Our target was a DksA/TraR C4-type zinc finger domain-containing protein, with this sequence: MKAHQLDVFRKALTARAQEIDQLNKDSKDAADTVALDQSKVGRLSRMDAMQAQQMAQETARRRQQQLQKIKSALYRLEDGNYGYCFTCGDAIDIGRLNFDPASTRCIGCMDN

We started from a minibinder of 79 residues: SARLDEFERMYQRRLEHYGRKFRSGSLSAATVMEHLEEIDEQIDGALRRFERVGVPIEELREVYRKLQALMAEVRREIQ

Predicted starting complex, target first:
């Protein structure tokens, strides 16, 4: 894989990680402030607040998992082992990496 | 080091991949040799980077030994 192509992927991964970091900062108050105050609200309002908190917590968990995948891909770029299939060692198709630069498996190995 | 371990495993898979491609007739000996030379340069460069960030030399020597042994096996096969 050519050096300029690796730089394209590095920039895409870095930009996405920064975007996720910003989304996490913006969502902190929502996760912290959705805390239930059951002495002040009715039963249906408490149920809605609990649902919103669960959805916010699941969103935060998904973002953290995505961020870890991105960080791992950035490490592989730095370490010189980016763009190879974790299962068979073949090069991952460039179109697949253009769509998802955190991919770790070629199309053939994704079919199980 | 977890990153060095991942590097070693990936390069083992890459070397095994070219061995398989030669045995199946999918790649010529000349083409496999070109990839082996590229991989050899990449190993040298990566291990120097790992050394600069403080990975102990004994770990780097062991990884180098393992990968070079596997590379030598592939080179003998395509002779």
């Amino acid at each position: 894989m050519k050096a300029h192509q690796l730089d394209v992927f590095r920039k895409a991964l870095t930009a996405r990680a920064q975007e996720i970091d910003q989304l996490n900062k913006d969502s902190k108050d929502a996760a912290d402030t959705v805390a239930l105050d059951q002495s002040k609200v009715g039963r249906l309002s408490r149920m809605d607040a609990m649902q919103a908190q669960q959805m916010a917590q699941e969103t935060a968990r998904r973002r953290q998992q995505q961020l870890q995948k991105i960080k791992s891909a950035l490490y592989r770029l730095e370490d010189g082992n980016y763009g190879y299939c974790f299962t068979c060692g073949d090069a991952i198709d460039i179109g697949r990496l253009n769509f998802d630069p955190a991919s770790t498996r070629c199309i053939g190995c994704m079919d199980n | 080091s977890a990153r060095l371990d991942e590097f070693e495993r990936m390069y083992q898979r890459r070397l095994e991949h070219y061995g398989r491609k030669f045995r199946s007739g999918s790649l010529s000996a000349a083409t496999v040799m070109e990839h082996l030379e590229e991989i050899d340069e990449q190993i040298d460069g990566a291990l120097r980077r790992f050394e600069r960030v403080g990975v102990p030399i004994e770990e780097l020597r062991e990884v180098y030994r393992k990968l070079q042994a596997l590379m030598a096996e592939v080179r003998r096969e395509i002779q």

Let's begin with the site, which ran from the end of a target helix, around Tyr75 to Asp79, into a loop spanning Gly80 to Asp90. The binder's first helix lay along it. At one end, binder Arg3 paired with the target's acidic Glu78 and Asp79. In the middle, binder Met10 and Arg14 met target Tyr84, and farther along, binder His17 reached target Asp90. The binder's second helix added Arg49 and Phe50 near the acidic pair.

Every structure and outcome I'll describe is a computed prediction, untested by experiment. Each mutant was made from, and compared with, the best design up to that point, which I'll call the working design.

## Mutant 1: E6M/A30E

In the E6M/A30E mutant, predicted recognition of the target was better. On the binder's first helix, Glu6 had rested against target Phe86 and formed a salt bridge with target Arg76. Methionine kept only the contact with the ring, a natural partner for a hydrophobic side chain. Binder position 30, on the second helix, made no lasting contact in either form. Because the substitutions came together, we can't credit either alone. Both entered the working design.

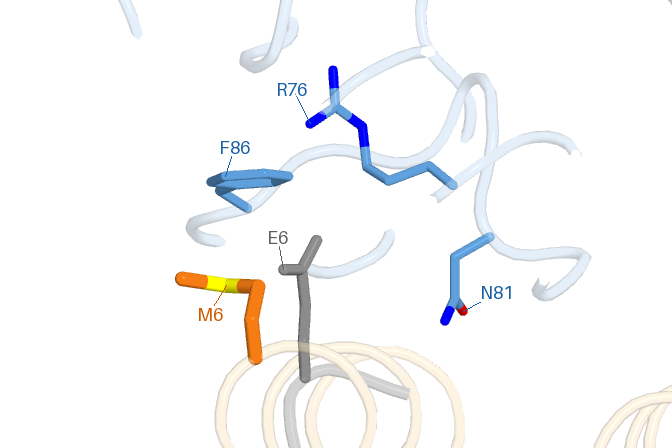
Here is E6M beside target Arg76, Asn81 and Phe86, with the old side chain gray, the new one orange and the target's residues blue. Dashes in these pictures mark polar contacts in a single prediction; the text follows the consensus of the predictions, so the two can differ.

## Mutant 2: R14E

In this model, R14E appeared to leave the binder far worse at binding the target. Binder Arg14 had hydrogen-bonded to the target's Asn81 and Gly80 backbone while leaning on its Tyr84. With glutamate there, the binder could not be placed reliably. A shorter, negative side chain cannot donate those hydrogen bonds, which may explain the loss. We kept the arginine.

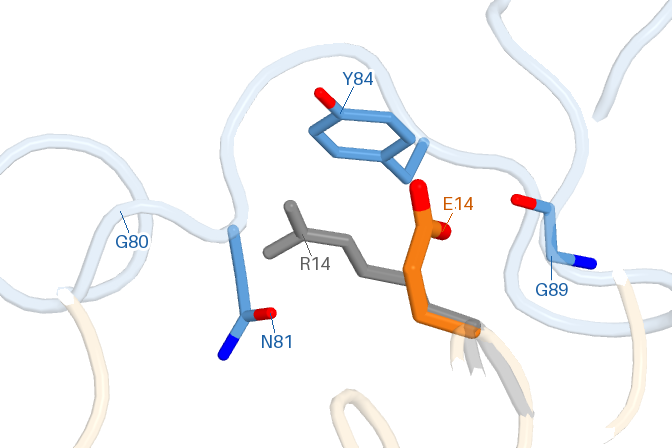
R14E is laid onto the earlier design's pose, near target Gly80, Asn81 and Tyr84.

## Mutant 3: M10F/Y11Q

Following M10F/Y11Q, the modelled complex showed severely impaired binding. Binder Met10 had nestled among target Asn81, Tyr84, Cys85 and Phe86, and its neighbour Tyr11 had touched target Asn81 and hydrogen-bonded to the target's Asp79 backbone. No dependable arrangement emerged for the mutant. Perhaps a rigid ring fitted poorly where flexible methionine had been, but this pair alone couldn't separate the two effects. Neither substitution was kept.

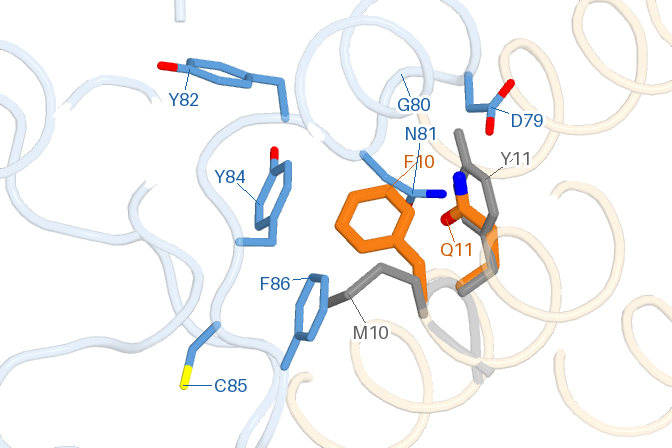
M10F/Y11Q is superimposed on the earlier pose, with target residues including Asp79, Asn81, Tyr84 and Phe86.

## Mutant 4: Y11Q

With Y11Q alone, the binder's predicted hold on the target was essentially unchanged. Glutamine gave up the tyrosine's bond to the target's Asp79 backbone and made one to target Asn81. Nearby contacts shuffled too: binder Arg14 lost its bond to target Gly80, for example, while binder Phe50 settled against target Asp79. That tolerance suggests that the previous mutant suffered from M10F, alone or in combination. The working design retained Tyr11.

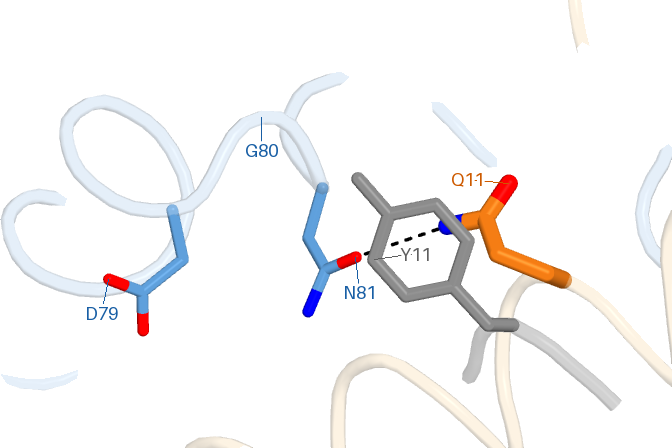
Y11Q is shown beside target Asp79, Gly80 and Asn81.

## Mutant 5: H17E

In terms of predicted binding, H17E was a large step backward from the working design. His17, on the binder's first helix, had lain against target Gly89 and Asp90, hydrogen-bonding to the latter. Glutamate would bring a negative charge up to that aspartate, so repulsion is a plausible cause, although the mutant gave no trustworthy structure to check. Histidine stayed.

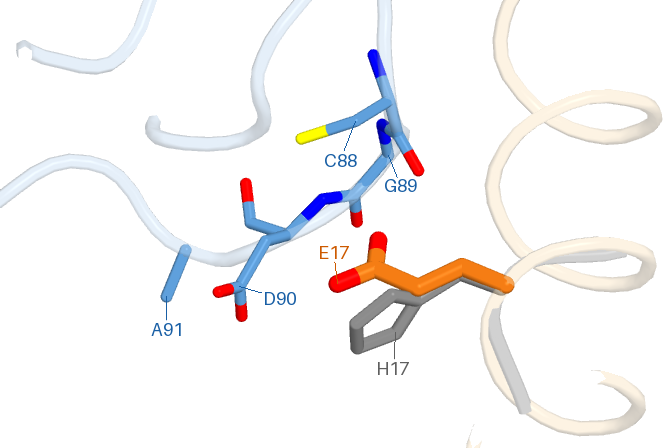
H17E is laid onto the earlier pose, alongside target Cys88, Gly89, Asp90 and Ala91.

## Mutant 6: R9F

In the R9F mutant, computed recognition of the target was better. Arg9, on the binder's first helix, had no regular partner on the target, whereas phenylalanine reached target Phe86. Binder Arg13 also exchanged simple contact with target Thr87 for a hydrogen bond to its backbone. The gain may have come from two aromatic rings shielding each other from water. R9F joined the working design.

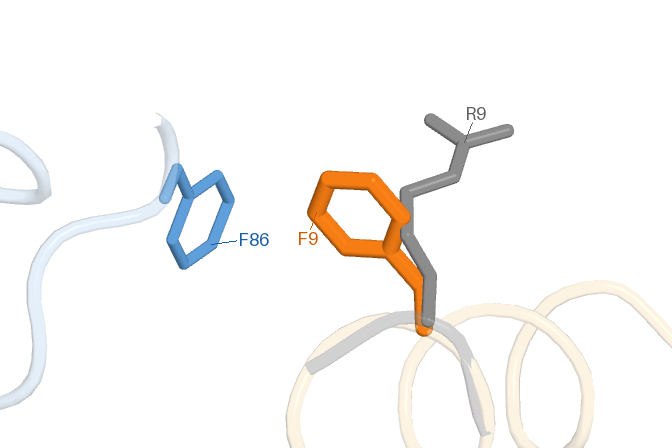
R9F is shown with target Phe86.

## Mutant 7: F7A

In this model, F7A appeared to leave the binder better at binding the target. Binder Phe7 had pressed against target Asp79. Alanine preserved that contact, and its backbone gained a hydrogen bond to target Asn81. Meanwhile, Ala46 and Phe50 on the binder's second helix came against target Asp79. My reading is that removing a bulky ring let both helices sit more snugly around the aspartate. We carried F7A forward.

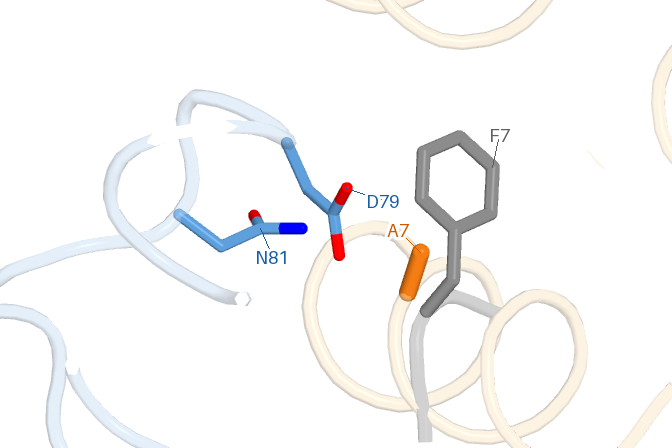
F7A appears next to target Asp79 and Asn81.

## Mutant 8: Y11T/R14T

Following Y11T/R14T, the complex showed greatly impaired binding in the prediction. By now, binder Arg14 hydrogen-bonded to target Tyr84 as well as Asn81 and the Gly80 backbone, while binder Tyr11 still met target Asp79 and Asn81. The mutant's position on the target was uncertain. Threonine is short and less comfortable in a helix, so lost reach or a less stable helix could have mattered, at either position. We kept neither substitution.

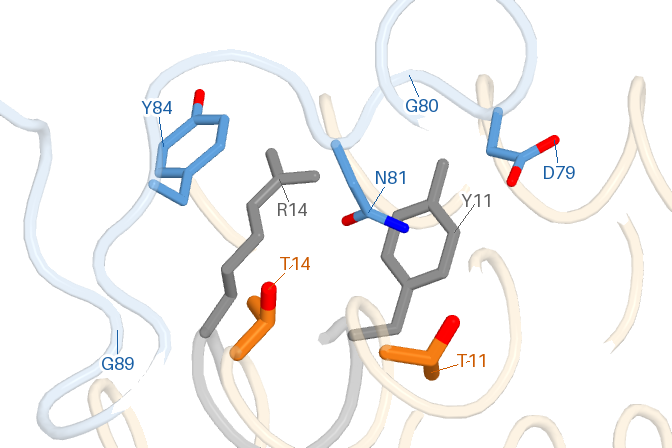
Y11T/R14T is overlaid on the earlier pose, near target Asp79, Gly80, Asn81 and Tyr84.

## Mutant 9: M6E/V53E

With M6E/V53E, the binder's modelled hold on the target stayed about the same. Returning binder position 6 to glutamate restored the salt bridge to target Arg76 and kept contact with target Phe86. On the binder's second helix, Val53 had no persistent contact, but its replacement put a negative charge near target Glu78. Attraction and repulsion might have cancelled, or both might have been small. The working design did not change.

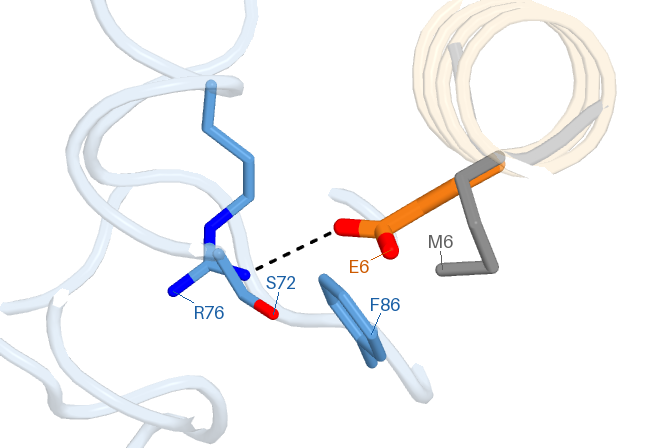
The M6E substitution is shown with target Ser72, Arg76 and Phe86.

## Mutant 10: F50Y

For predicted binding, F50Y was neither a gain nor a loss relative to the working design. Binder Phe50 had rested on target Asp79, and tyrosine, with its extra hydroxyl, hydrogen-bonded to it instead. Binder Arg49 gained a salt bridge to the same aspartate, and binder Gln42 met target Gly80. But binder Ala7 lost its bond to target Asn81, and binder Ala46 left the aspartate. It looked like an even trade, and Phe50 stayed.

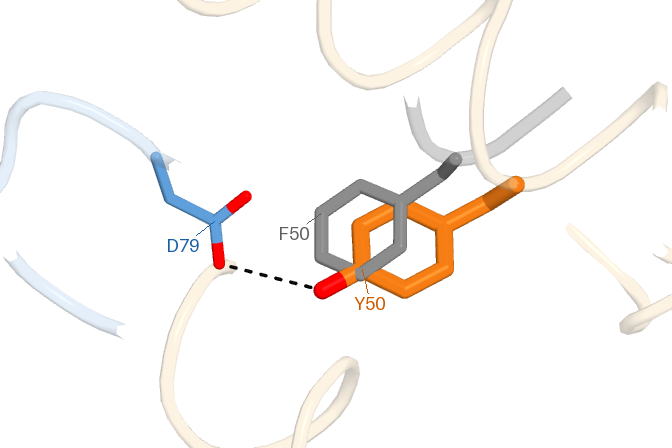
F50Y is drawn beside target Asp79.

## Mutant 11: M6E

In the M6E mutant, predicted recognition of the target was intact, at about the working design's level. Binder position 6 exchanged methionine's contact with target Phe86 for glutamate's salt bridge with target Arg76. Either interaction seemed to serve in this setting, which is another reason not to assign the first mutant's gain to methionine alone. Met6 remained in place.

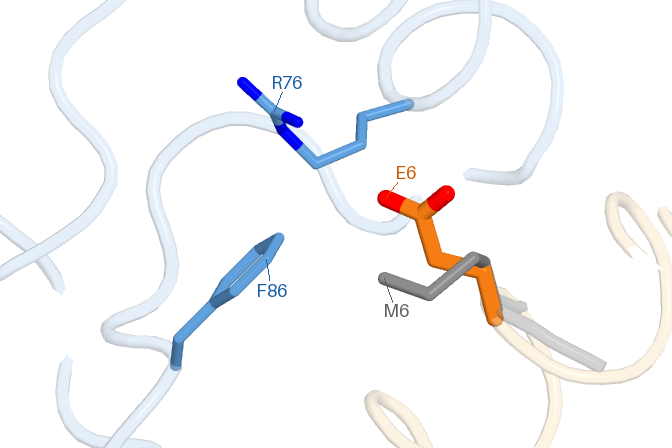
M6E is shown with target Arg76 and Phe86.

## Mutant 12: R14D/R49Y

In this model, R14D/R49Y appeared to leave the binder much worse at binding the target. It removed both binder Arg14, with its bonds into the target loop, and binder Arg49, which had bonded to the backbone of target Glu78. No convincing complex was obtained. Given what glutamate had done at binder position 14, aspartate there may have been enough, but the share due to R49Y is unknown. Both arginines were retained.

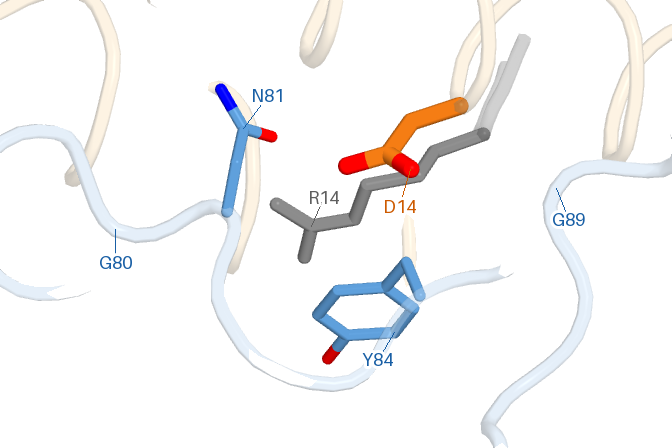
R14D is laid onto the earlier pose, beside target Gly80, Asn81 and Tyr84.

## Mutant 13: G45A

Following G45A, the computed complex showed impaired binding. Position 45 lay on the binder's second helix, and neither glycine nor alanine there engaged the target consistently. You might expect alanine to suit a helix better, and the contacts don't explain this result. We kept glycine.

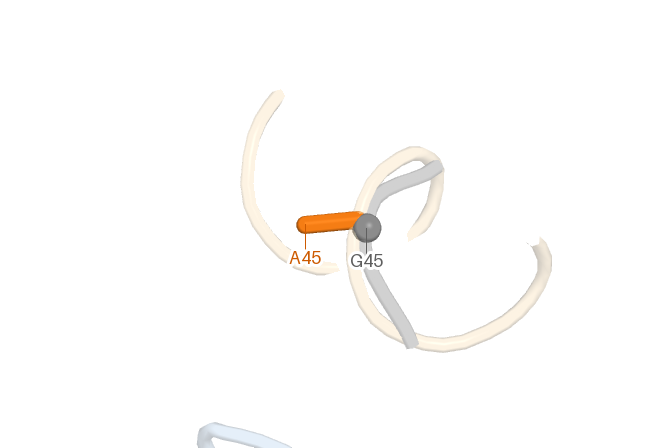
G45A is shown alone, with no target residue close enough to draw.

## Mutant 14: R14G

With R14G, the binder's predicted hold on the target loosened sharply. Glycine left no side chain to reach target Gly80, Asn81 or Tyr84, and the binder had no well-defined placement. Notice that no negative charge was added this time. Glycine may also have weakened the helix, but the simplest explanation across all the mutants at this position is the loss of arginine's own interactions. Arg14 stayed.

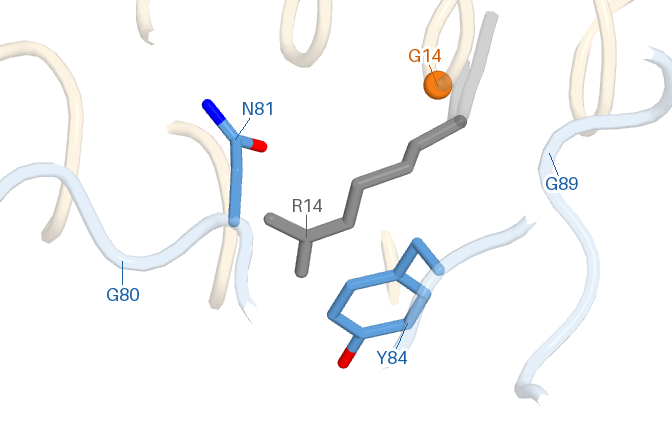
R14G is superimposed on the earlier pose, near target Gly80, Asn81 and Tyr84.

## Mutant 15: E58A

In terms of expected binding, E58A was neither an advance nor a setback relative to the working design. Position 58 sat on the binder's third helix, without sustained target contact before or after, so its charge probably mattered little to the interface. The substitution was not carried forward.

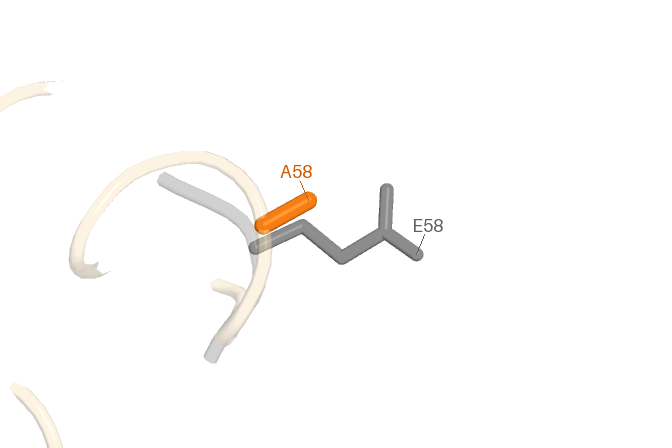
E58A is shown with no target residue near enough to include.

## Mutant 16: R20V

In the R20V mutant, modelled recognition of the target was much as before. Arg20, on the binder's first helix, had hydrogen-bonded to the backbone of target Cys88, and valine made no stable contact in its place. That bond lay at the edge of the site and apparently contributed little, unlike those of binder Arg14. The working design kept Arg20.

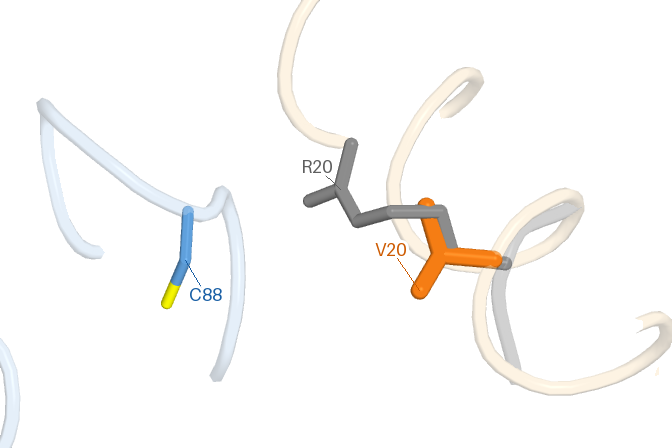
R20V is shown with target Cys88.

## The design and its interface

The best design overall carried E6M/F7A/R9F/A30E and ranked far above the start in predicted binding, with a confidently modelled interface. Here is its sequence: SARLDMAEFMYQRRLEHYGRKFRSGSLSAETVMEHLEEIDEQIDGALRRFERVGVPIEELREVYRKLQALMAEVRREIQ

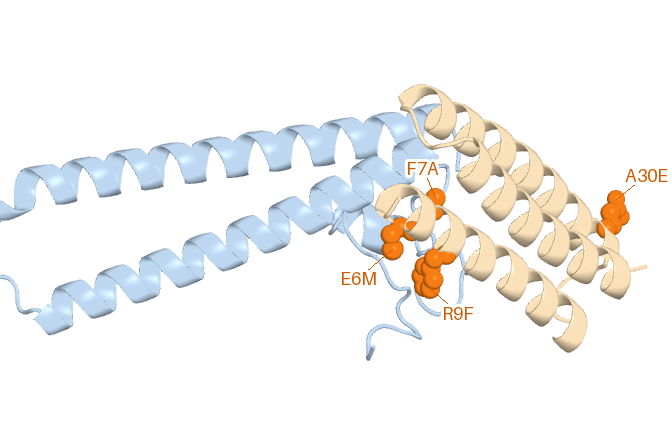
The whole final complex is shown with the target pale blue, the binder pale orange and the side chains that differ from the start as orange spheres.

So what did this target want? The predictions favored a binder helix that followed the target loop, offering hydrogen bonds to its backbone and polar side chains. The strongest case was for a long, positive donor, arginine, at binder position 14. Histidine at binder position 17 suited target Asp90, and flexible, hydrophobic methionine appeared to suit binder position 10, though that evidence was indirect. Binder Arg3 and Arg13 also contacted the target, but were never varied.

Around that core, the predictions favored a small residue at binder position 7 and an aromatic one at 9, although Phe9's contact with target Phe86 was not a steady feature of the final complex. They allowed more freedom elsewhere on the binder: methionine or glutamate at 6, tyrosine or glutamine at 11, arginine or valine at 20, and phenylalanine or tyrosine at 50. What they argued against was a short or acidic residue at 14, glutamate at 17, alanine in place of Gly45 and, probably, a bulky ring at 10.